# Swapping residues on a nanobody against a PqqD family chaperone

The target is a PqqD family peptide modification chaperone from Actinomycetota, possibly a single domain of it. Its site combines a stretch of β-strand with neighboring loops and helices.

Target sequence: MTISADTVVGRADVVWRRTFDRVLVRVPGEGVVVELAGTAVALWDRVEQPCRFDDLCAELAGRHGADLGTVTADVAAAVGELTAGGVLDGG

Starting nanobody (VHH): QVQLVESGGGLVRTGGSLRLSCAASGSTLSKFIFKWYRQAPGLQREWIATISYSGIIRYASSVEGRFTGSRENEETVYLYLNNLEPEDTAVYYCEVVDLGRGESYWGQGTQVTVSS

Here is the predicted structure of the unmutated complex.
């Protein structure tokens, strides 16, 4: 799964609700419910305003002092999954 | 070789709760996706939840709001079953997808029985 550095990632037009430590998302027409937990919540929070993919990765890597290459792979997987599911726009 | 242990099933009254667990071991460099299924007597196996590596949890609409997935760590997940009903009686299975090897593994299942 490949996302270019300059791809703008943002939230899709979905119904969502923040609980204590999670985000519950309903995508119109879907027979499944999506819940974001852990680092996926941090990703969701960061894209409240649309954000370039490379900036998103750099910010999340900096938060924990984590290896940028590893974080980039993890974020790409998450963005890909959420975009395919209609939760995010981008790519 | 990935080894998989499911636990937490049992007999509970209507309205009760259980916590199922699925622990995968034997591959320290692999990323795991955990999927939960159930199979009631005489029915097809039904997917109920997926806990992805990315912290994204998907639920079948049939269990939404009552079941909650949680990832304890890279090798262990929980499925919290709340407000159980007799229709939830089934053998619950965990499937673990080892992304590093491109393989999946199944547990033996754990029985959940909900009495009236």
């Amino acid at each position: 799964m490949t996302i270019s550095a300059d791809t703008v990632v943002g939230r899709a037009d979905v119904v969502w609700r923040r609980t204590f430590d999670r985000v519950l998302v309903r995508v119109p027409g879907e027979g499944v419910v999506v819940e974001l937990a852990g680092t996926a919540v941090a990703l969701w929070d960061r894209v409240e305003q649309p954000c370039r993919f490379d900036d998103l990765c750099a910010e999340l890597a900096g938060r924990h002092g984590a290896d940028l290459g590893t974080v980039t792979a993890d974020v790409a997987a998450a963005v890909g999954e959420l975009t395919a599911g209609g939760v995010l726009d981008g790519g | 070789q990935v080894q998989l242990v499911e636990s937490g099933g049992g007999l509970v009254r209507t309205g009760g709760s259980l916590r199922l667990s699925c622990a995968a071991s034997g591959s320290t460099l692999s990323k795991f996706i955990f999927k939960w299924y159930r199979q009631a007597p005489g029915l097809q196996r039904e997917w109920i939840a997926t806990i992805s590596y990315s912290g994204i949890i998907r639920y079948a609409s049939s269990v939404e709001g009552r079941f909650t997935g949680s990832r304890e760590n890279e090798e262990t997940v929980y499925l919290y079953l709340n407000n159980l009903e007799p229709e939830d009686t089934a053998v619950y299975y965990c499937e673990v997808v080892d992304l590093g090897r491109g393989e999946s593994y199944w547990g033996q299942g754990t029985q959940v029985t909900v009495s009236s």

Numbering runs sequentially along each chain, without an antibody scheme. Every structure and every statement about binding here comes from prediction, with nothing measured.

Initially, the binder's CDR2 pairs backbone to backbone with target Val33, Glu35 and Ala37, and also reaches the target helix carrying Asp74, Ala78, Glu81 and Leu82. Swaps are always in the binder, and each variant is compared with the baseline, the best design so far.

## Tyr53 to Phe, Arg58 to Asn, Ser104 to Thr

Computed binding goes down with these swaps. Phe53 keeps the contact with target Asp74 and adds Ala77. Asn58 stays against target Val32 and hydrogen-bonds to Glu81, while position 104 in CDR3 remains off the interface. Losing the positive charge at 58 may matter, but the swaps cannot be separated.

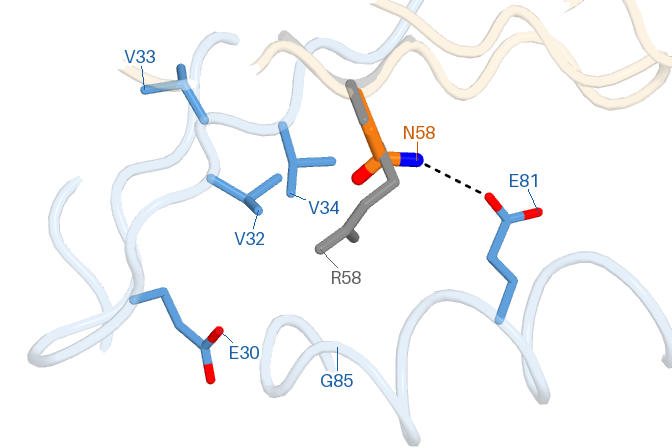
Arg58 to Asn near target Val32 and Glu81, with the old side chain gray, the new one orange and target residues blue. Only one of the repeated predictions is pictured each time, with dashes for its possible hydrogen bonds; the text counts only contacts that most of the models share.

## Tyr53 to Asn

This swap is predicted to be tolerated, with little change. Tyr53 rests against target Asp74, whereas the smaller Asn finds no steady partner. The ring's contact therefore seems to contribute little.

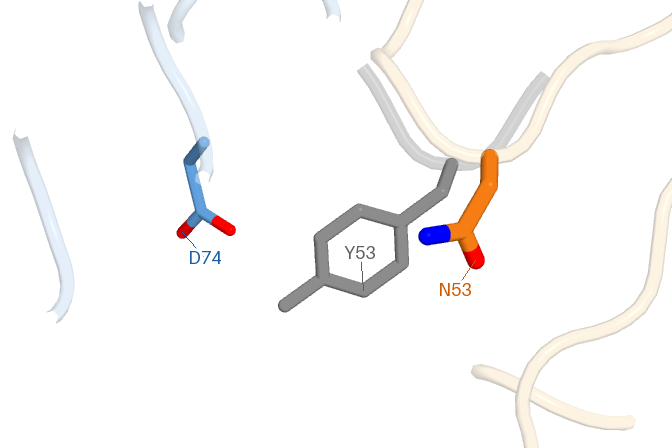
Tyr53 to Asn beside target Asp74.

## Lys31 to Asp, Ile56 to Leu, Tyr59 to Trp

The modelled interaction gets far weaker, and no reliable pose emerges. In the baseline, CDR1's Lys31 forms a salt bridge with target Asp74, Ile56 nestles among target Leu36, Ala78, Glu81 and Leu82, and Tyr59 lies against target Glu35. Charge reversal, altered branching or added bulk could each be responsible.

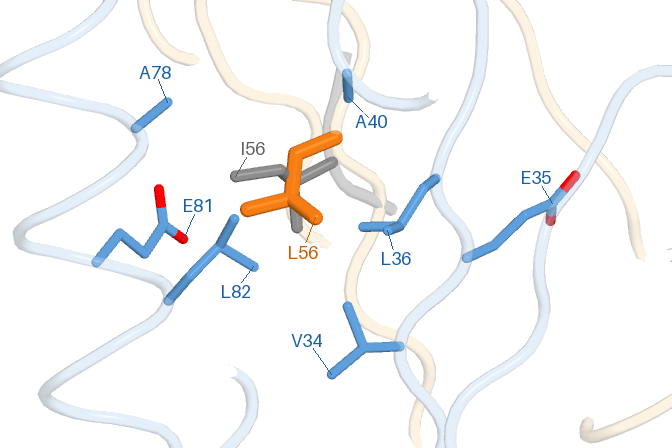
Ile56 to Leu among target Leu36, Ala78, Glu81 and Leu82.

## Ile56 to Tyr

With Tyr at 56, computed binding falls sharply and the complex cannot be modelled with confidence. Ile56 occupies a largely hydrophobic patch between the target's strand and helix, probably too tight for a large ring with a polar tip.

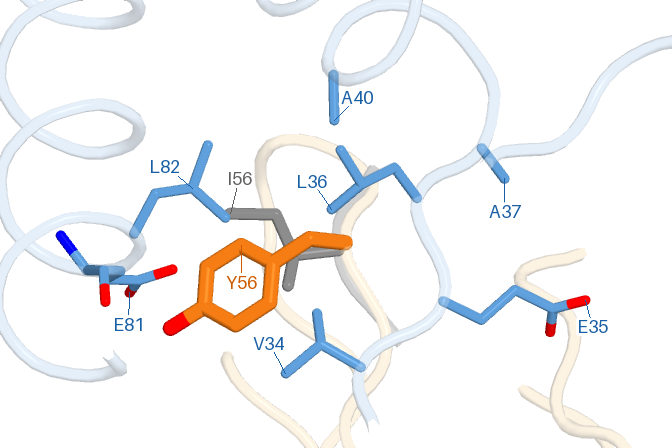
Ile56 to Tyr near target Leu36, Glu81 and Leu82.

## Ile57 to Val

The Val variant is expected to be a much weaker binder, with no dependable pose. Ile57 pairs with target Glu35 through its backbone, which Val could also do. The contacts do not explain why losing one carbon costs so much.

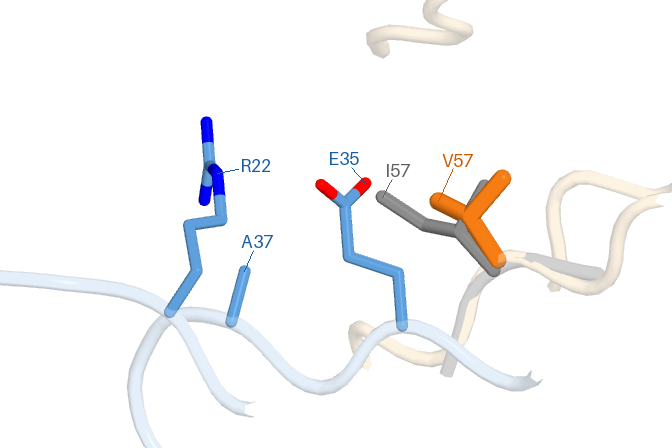
Ile57 to Val near target Arg22, Glu35 and Ala37.

## Tyr53 to Glu, Ile56 to Pro, Arg58 to Tyr

Together, these swaps leave computed binding about level. Glu53 lets go of target Asp74, and the compact Pro56 retains target Leu36, Glu81 and Leu82 but not Ala78. Tyr58 covers target Val32 and Val34 and hydrogen-bonds to Glu81.

Those new contacts may offset losses elsewhere, including Lys31's salt bridge and the backbone bond from binder Gly55 to target Ala37. The baseline stays.

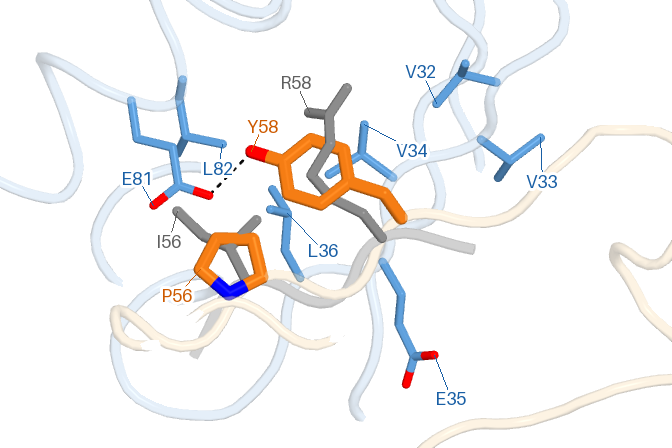
Ile56 to Pro and Arg58 to Tyr near target Val32, Val34, Leu36, Glu81 and Leu82.

## Ser52 to Arg, Tyr53 to Phe, Tyr59 to Ala

This combination is predicted to be severely damaging and yields no trustworthy pose. Bulky Arg replaces a Ser that hydrogen-bonds to target Glu81, Phe53 drops a hydroxyl, and Ala59 removes the ring lying on target Glu35. No single swap can be blamed.

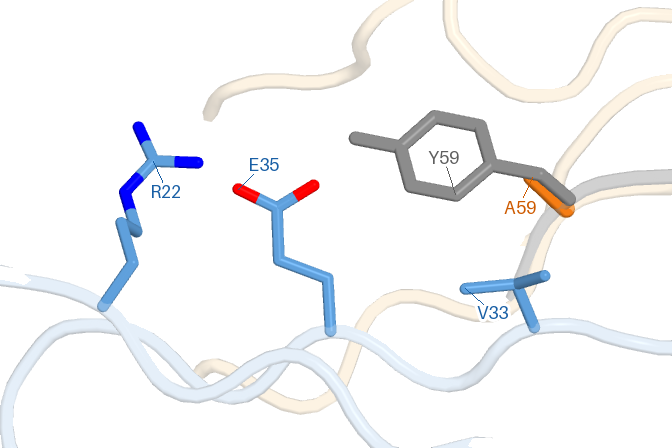
Tyr59 to Ala near target Val33 and Glu35.

## Ile57 to Arg

Arg at 57 is computed to be unfavorable. It keeps the backbone pairing and adds a salt bridge with target Glu35, but also sits close to the positive target Arg22. Binder Gly69 loses its hydrogen bond to that arginine, so repulsion may outweigh the new bridge.

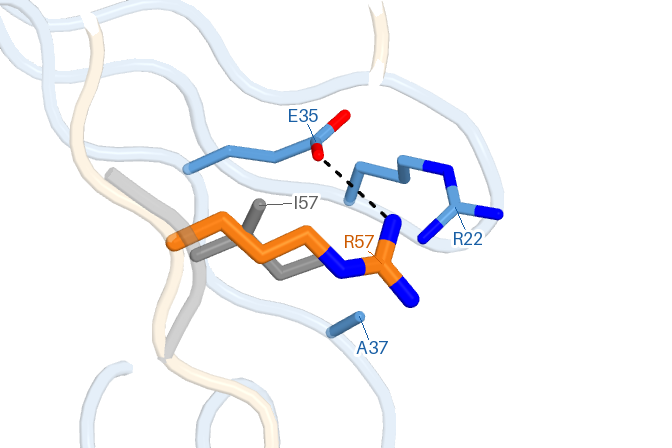
Ile57 to Arg near target Arg22 and Glu35.

## Tyr59 to Val

After this swap, the modelled interaction is far weaker and the pose is unresolved. Tyr59 pairs with the backbone of target Val33, while it also lies against and hydrogen-bonds to Glu35. Short, nonpolar Val probably cannot replace that hold on Glu35.

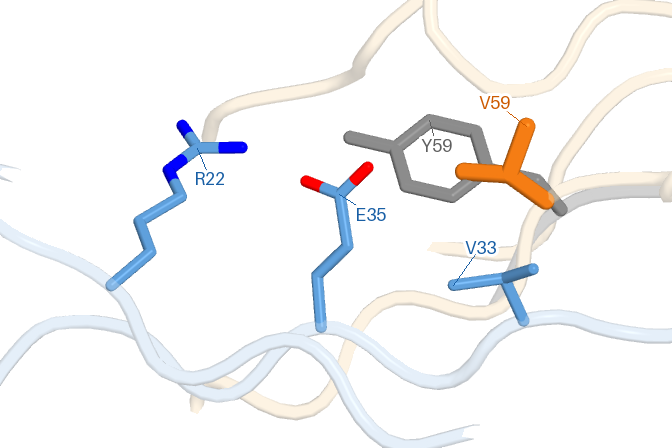
Tyr59 to Val near target Val33 and Glu35.

## Ser54 to Asn

Computed binding goes up with Asn at 54. Ser touches target Ala78, whereas Asn hydrogen-bonds to target Glu81. Nearby, binder Ile57 settles against target Glu35 and Ile56 loses target Leu36. The new bond or a resettled CDR2 loop could account for the gain. This variant becomes the baseline.

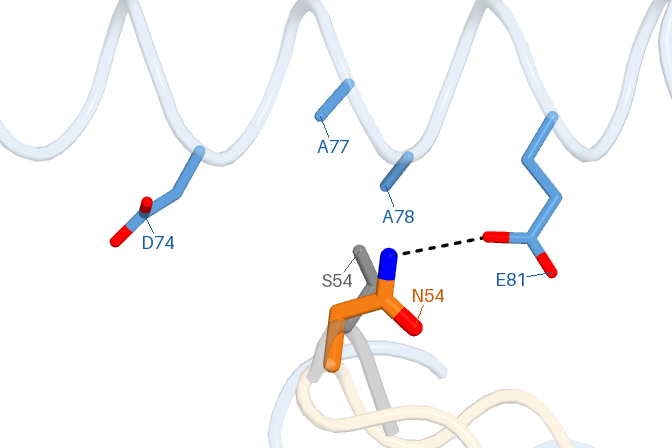
Ser54 to Asn near target Ala78 and Glu81.

## Ser30 to Asn

This CDR1 swap makes no appreciable difference to predicted binding. Neither residue has a steady target partner, and although binder Arg58 picks up target Val34, the baseline is unchanged.

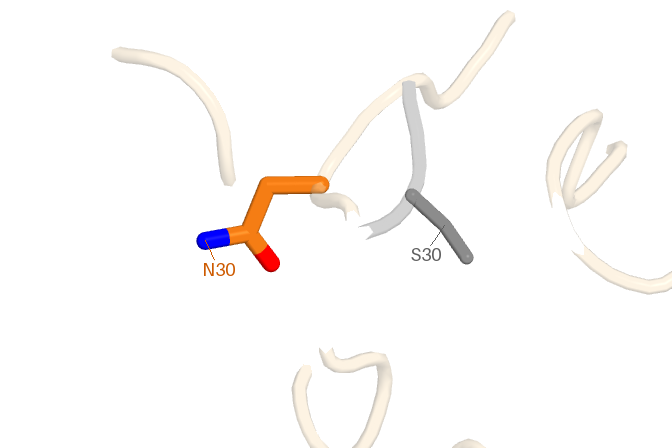
Ser30 to Asn, with the old binder laid onto the new pose and no target residue close enough to draw.

## Ile57 to Glu

With Glu at 57, the design is expected to be a weaker binder. Glu forms a salt bridge with target Arg22 but approaches the like-charged target Glu35, which loses its hydrogen bond to binder Tyr59. This mirrors the Arg variant: either charge seems to attract one neighbor and repel the other.

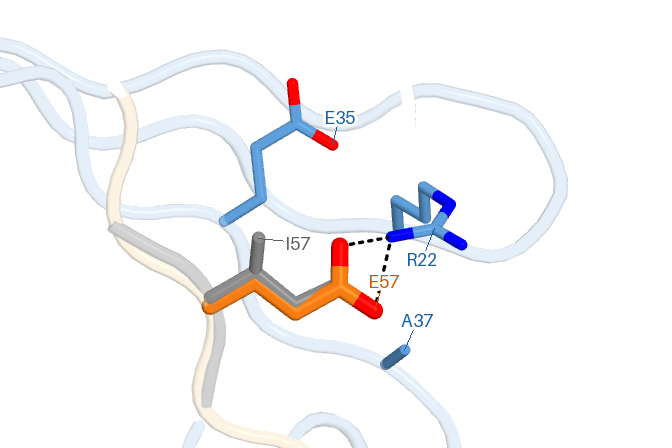
Ile57 to Glu near target Arg22 and Glu35.

## Asn54 to Gly

The modelled interaction holds roughly steady. Gly gives up the hydrogen bond to target Glu81 and only grazes target Ala37, Thr39 and Ala40, while binder Ser52 bonds to Glu81 instead. Asn's own bond thus looks dispensable. Both Asn and Gly suit tight turns, so loop shape may matter more. Asn54 stays.

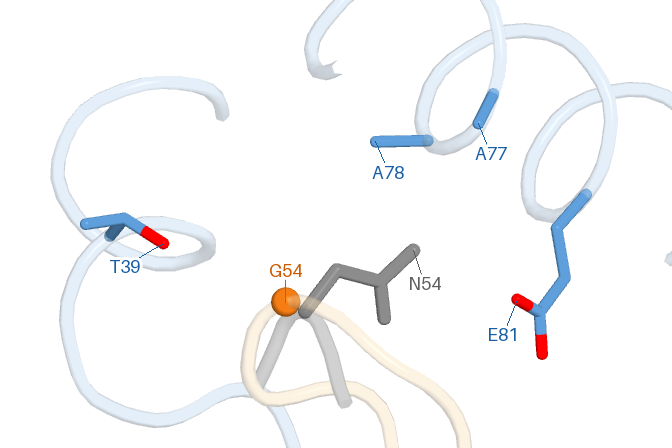
Asn54 to Gly near target Thr39 and Glu81.

## Arg58 to Lys

Lys at 58 is predicted to be advantageous. In the current baseline, Arg58 lies against target Val32 and Glu81 and forms a salt bridge with the latter. Lys does the same, so the contacts leave the gain unexplained, though its slimmer tip may fit more easily. Lys58 joins the baseline.

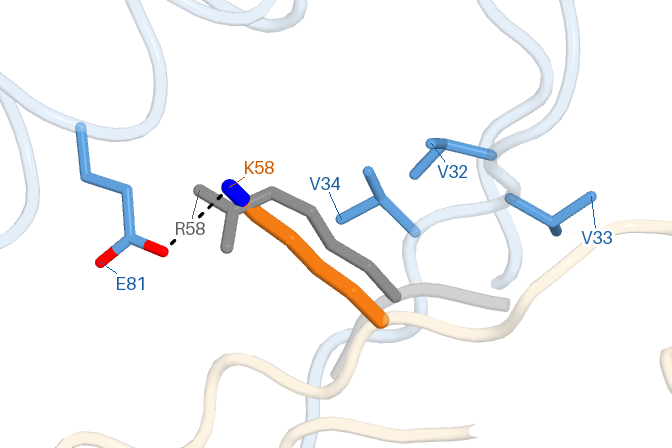
Arg58 to Lys near target Val32 and Glu81.

## Ser52 to Thr, Tyr53 to Trp, Val97 to Ile

These swaps lower computed binding. Thr52 loses Ser's faint contact with target Glu81, while Trp53 presses on target Asp74 and Ala77, which Tyr only brushes. Position 97 in CDR3 stays off the interface. The extra packing does not rescue the variant, and the cause of the drop is unclear.

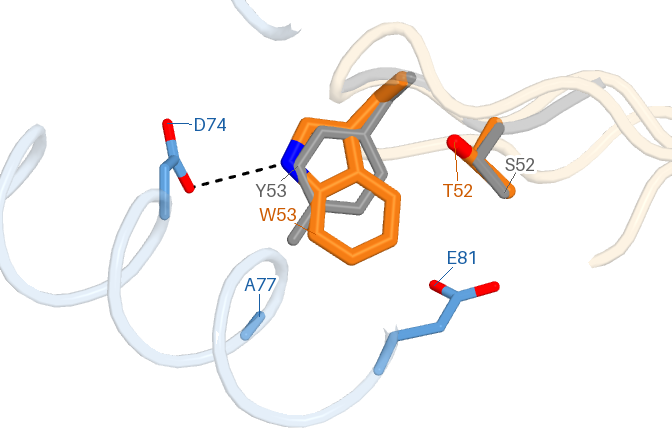
Tyr53 to Trp and Ser52 to Thr near target Asp74, Ala77 and Glu81.

## Lys58 to Leu

The modelled interaction gets weaker with Leu. It sits against target Val32 and Val34 but gives up the salt bridge to Glu81, and binder Ile57 slips off target Glu35. Hydrophobic contact alone apparently does not replace a polar link to Glu81.

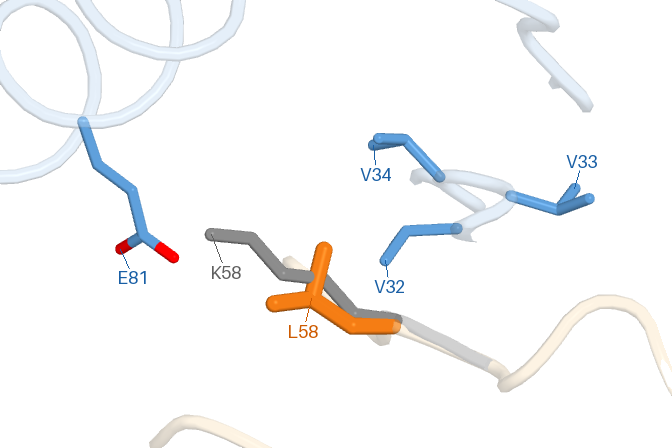
Lys58 to Leu near target Val32, Val34 and Glu81.

## Ser30 to Asn, Phe32 to Leu, Phe34 to Glu

This set of CDR1 swaps is computed to be favorable. None of these binder positions steadily touches the target before or after, so any effect is presumably indirect, perhaps through loop shape. Asn30 alone was neutral on an earlier baseline, which hints at the Phe replacements without isolating either. All three enter the baseline.

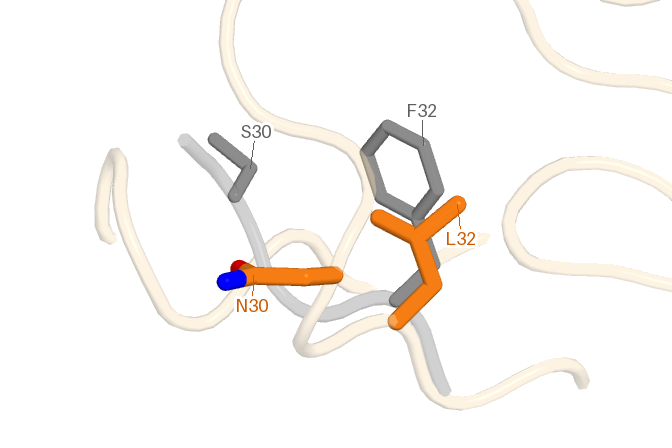
Ser30 to Asn and Phe32 to Leu, with the old binder laid onto the new pose and no target residue close enough to draw.

## Tyr53 to Trp, Val97 to Ile, Leu99 to Asp

Predicted binding is essentially unchanged. Trp53 leans on target Asp74 more firmly than Tyr, and the CDR3 positions make no steady contact. Trp53 and Ile97 also appeared in the variant with Thr52, casting suspicion on that Thr, although the backgrounds differ. The baseline stays.

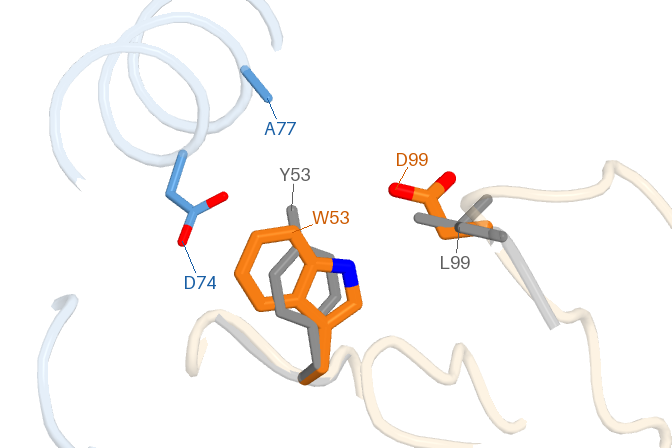
Tyr53 to Trp and Leu99 to Asp, with target Asp74 and Ala77.

## The resulting design

The best design carries Ser30 to Asn, Phe32 to Leu, Phe34 to Glu, Ser54 to Asn and Arg58 to Lys. It is expected to be a far stronger binder than the start, and its interface is confidently predicted.

Final sequence: QVQLVESGGGLVRTGGSLRLSCAASGSTLNKLIEKWYRQAPGLQREWIATISYNGIIKYASSVEGRFTGSRENEETVYLYLNNLEPEDTAVYYCEVVDLGRGESYWGQGTQVTVSS

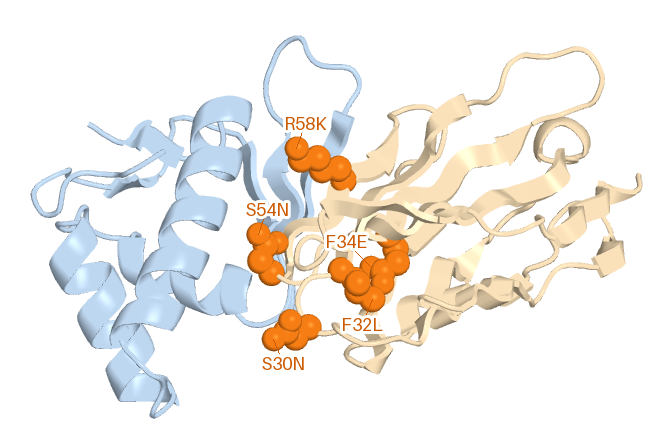
The whole final complex, with the target pale blue, the binder pale orange and side chains that differ from the start as orange spheres.

## What this target wants

The predictions favor a binder whose backbone pairs with the target strand and its flanking loops: Gly55 with target Ala37, Ile57 with Glu35, Tyr59 with Val33 and Ser61 with Gly31. Salt bridges flank this pairing, from binder Lys31 to target Asp74 and from binder Glu64 to target Arg26.

Among the binder's side chains, they favor a compact hydrophobe at 56, Ile at 57 and Tyr at 59. Position 58 does best with Lys, which spans target Val32 and Glu81. Asn or Gly suits 54, where the final Asn makes a backbone hydrogen bond to target Thr39, and 53 is permissive. The CDR1 set of Asn30, Leu32 and Glu34 is favored as a group.

The predictions argue against a large ring at 56, Val or either charge at 57, a purely hydrophobic residue at 58 and a small side chain at 59.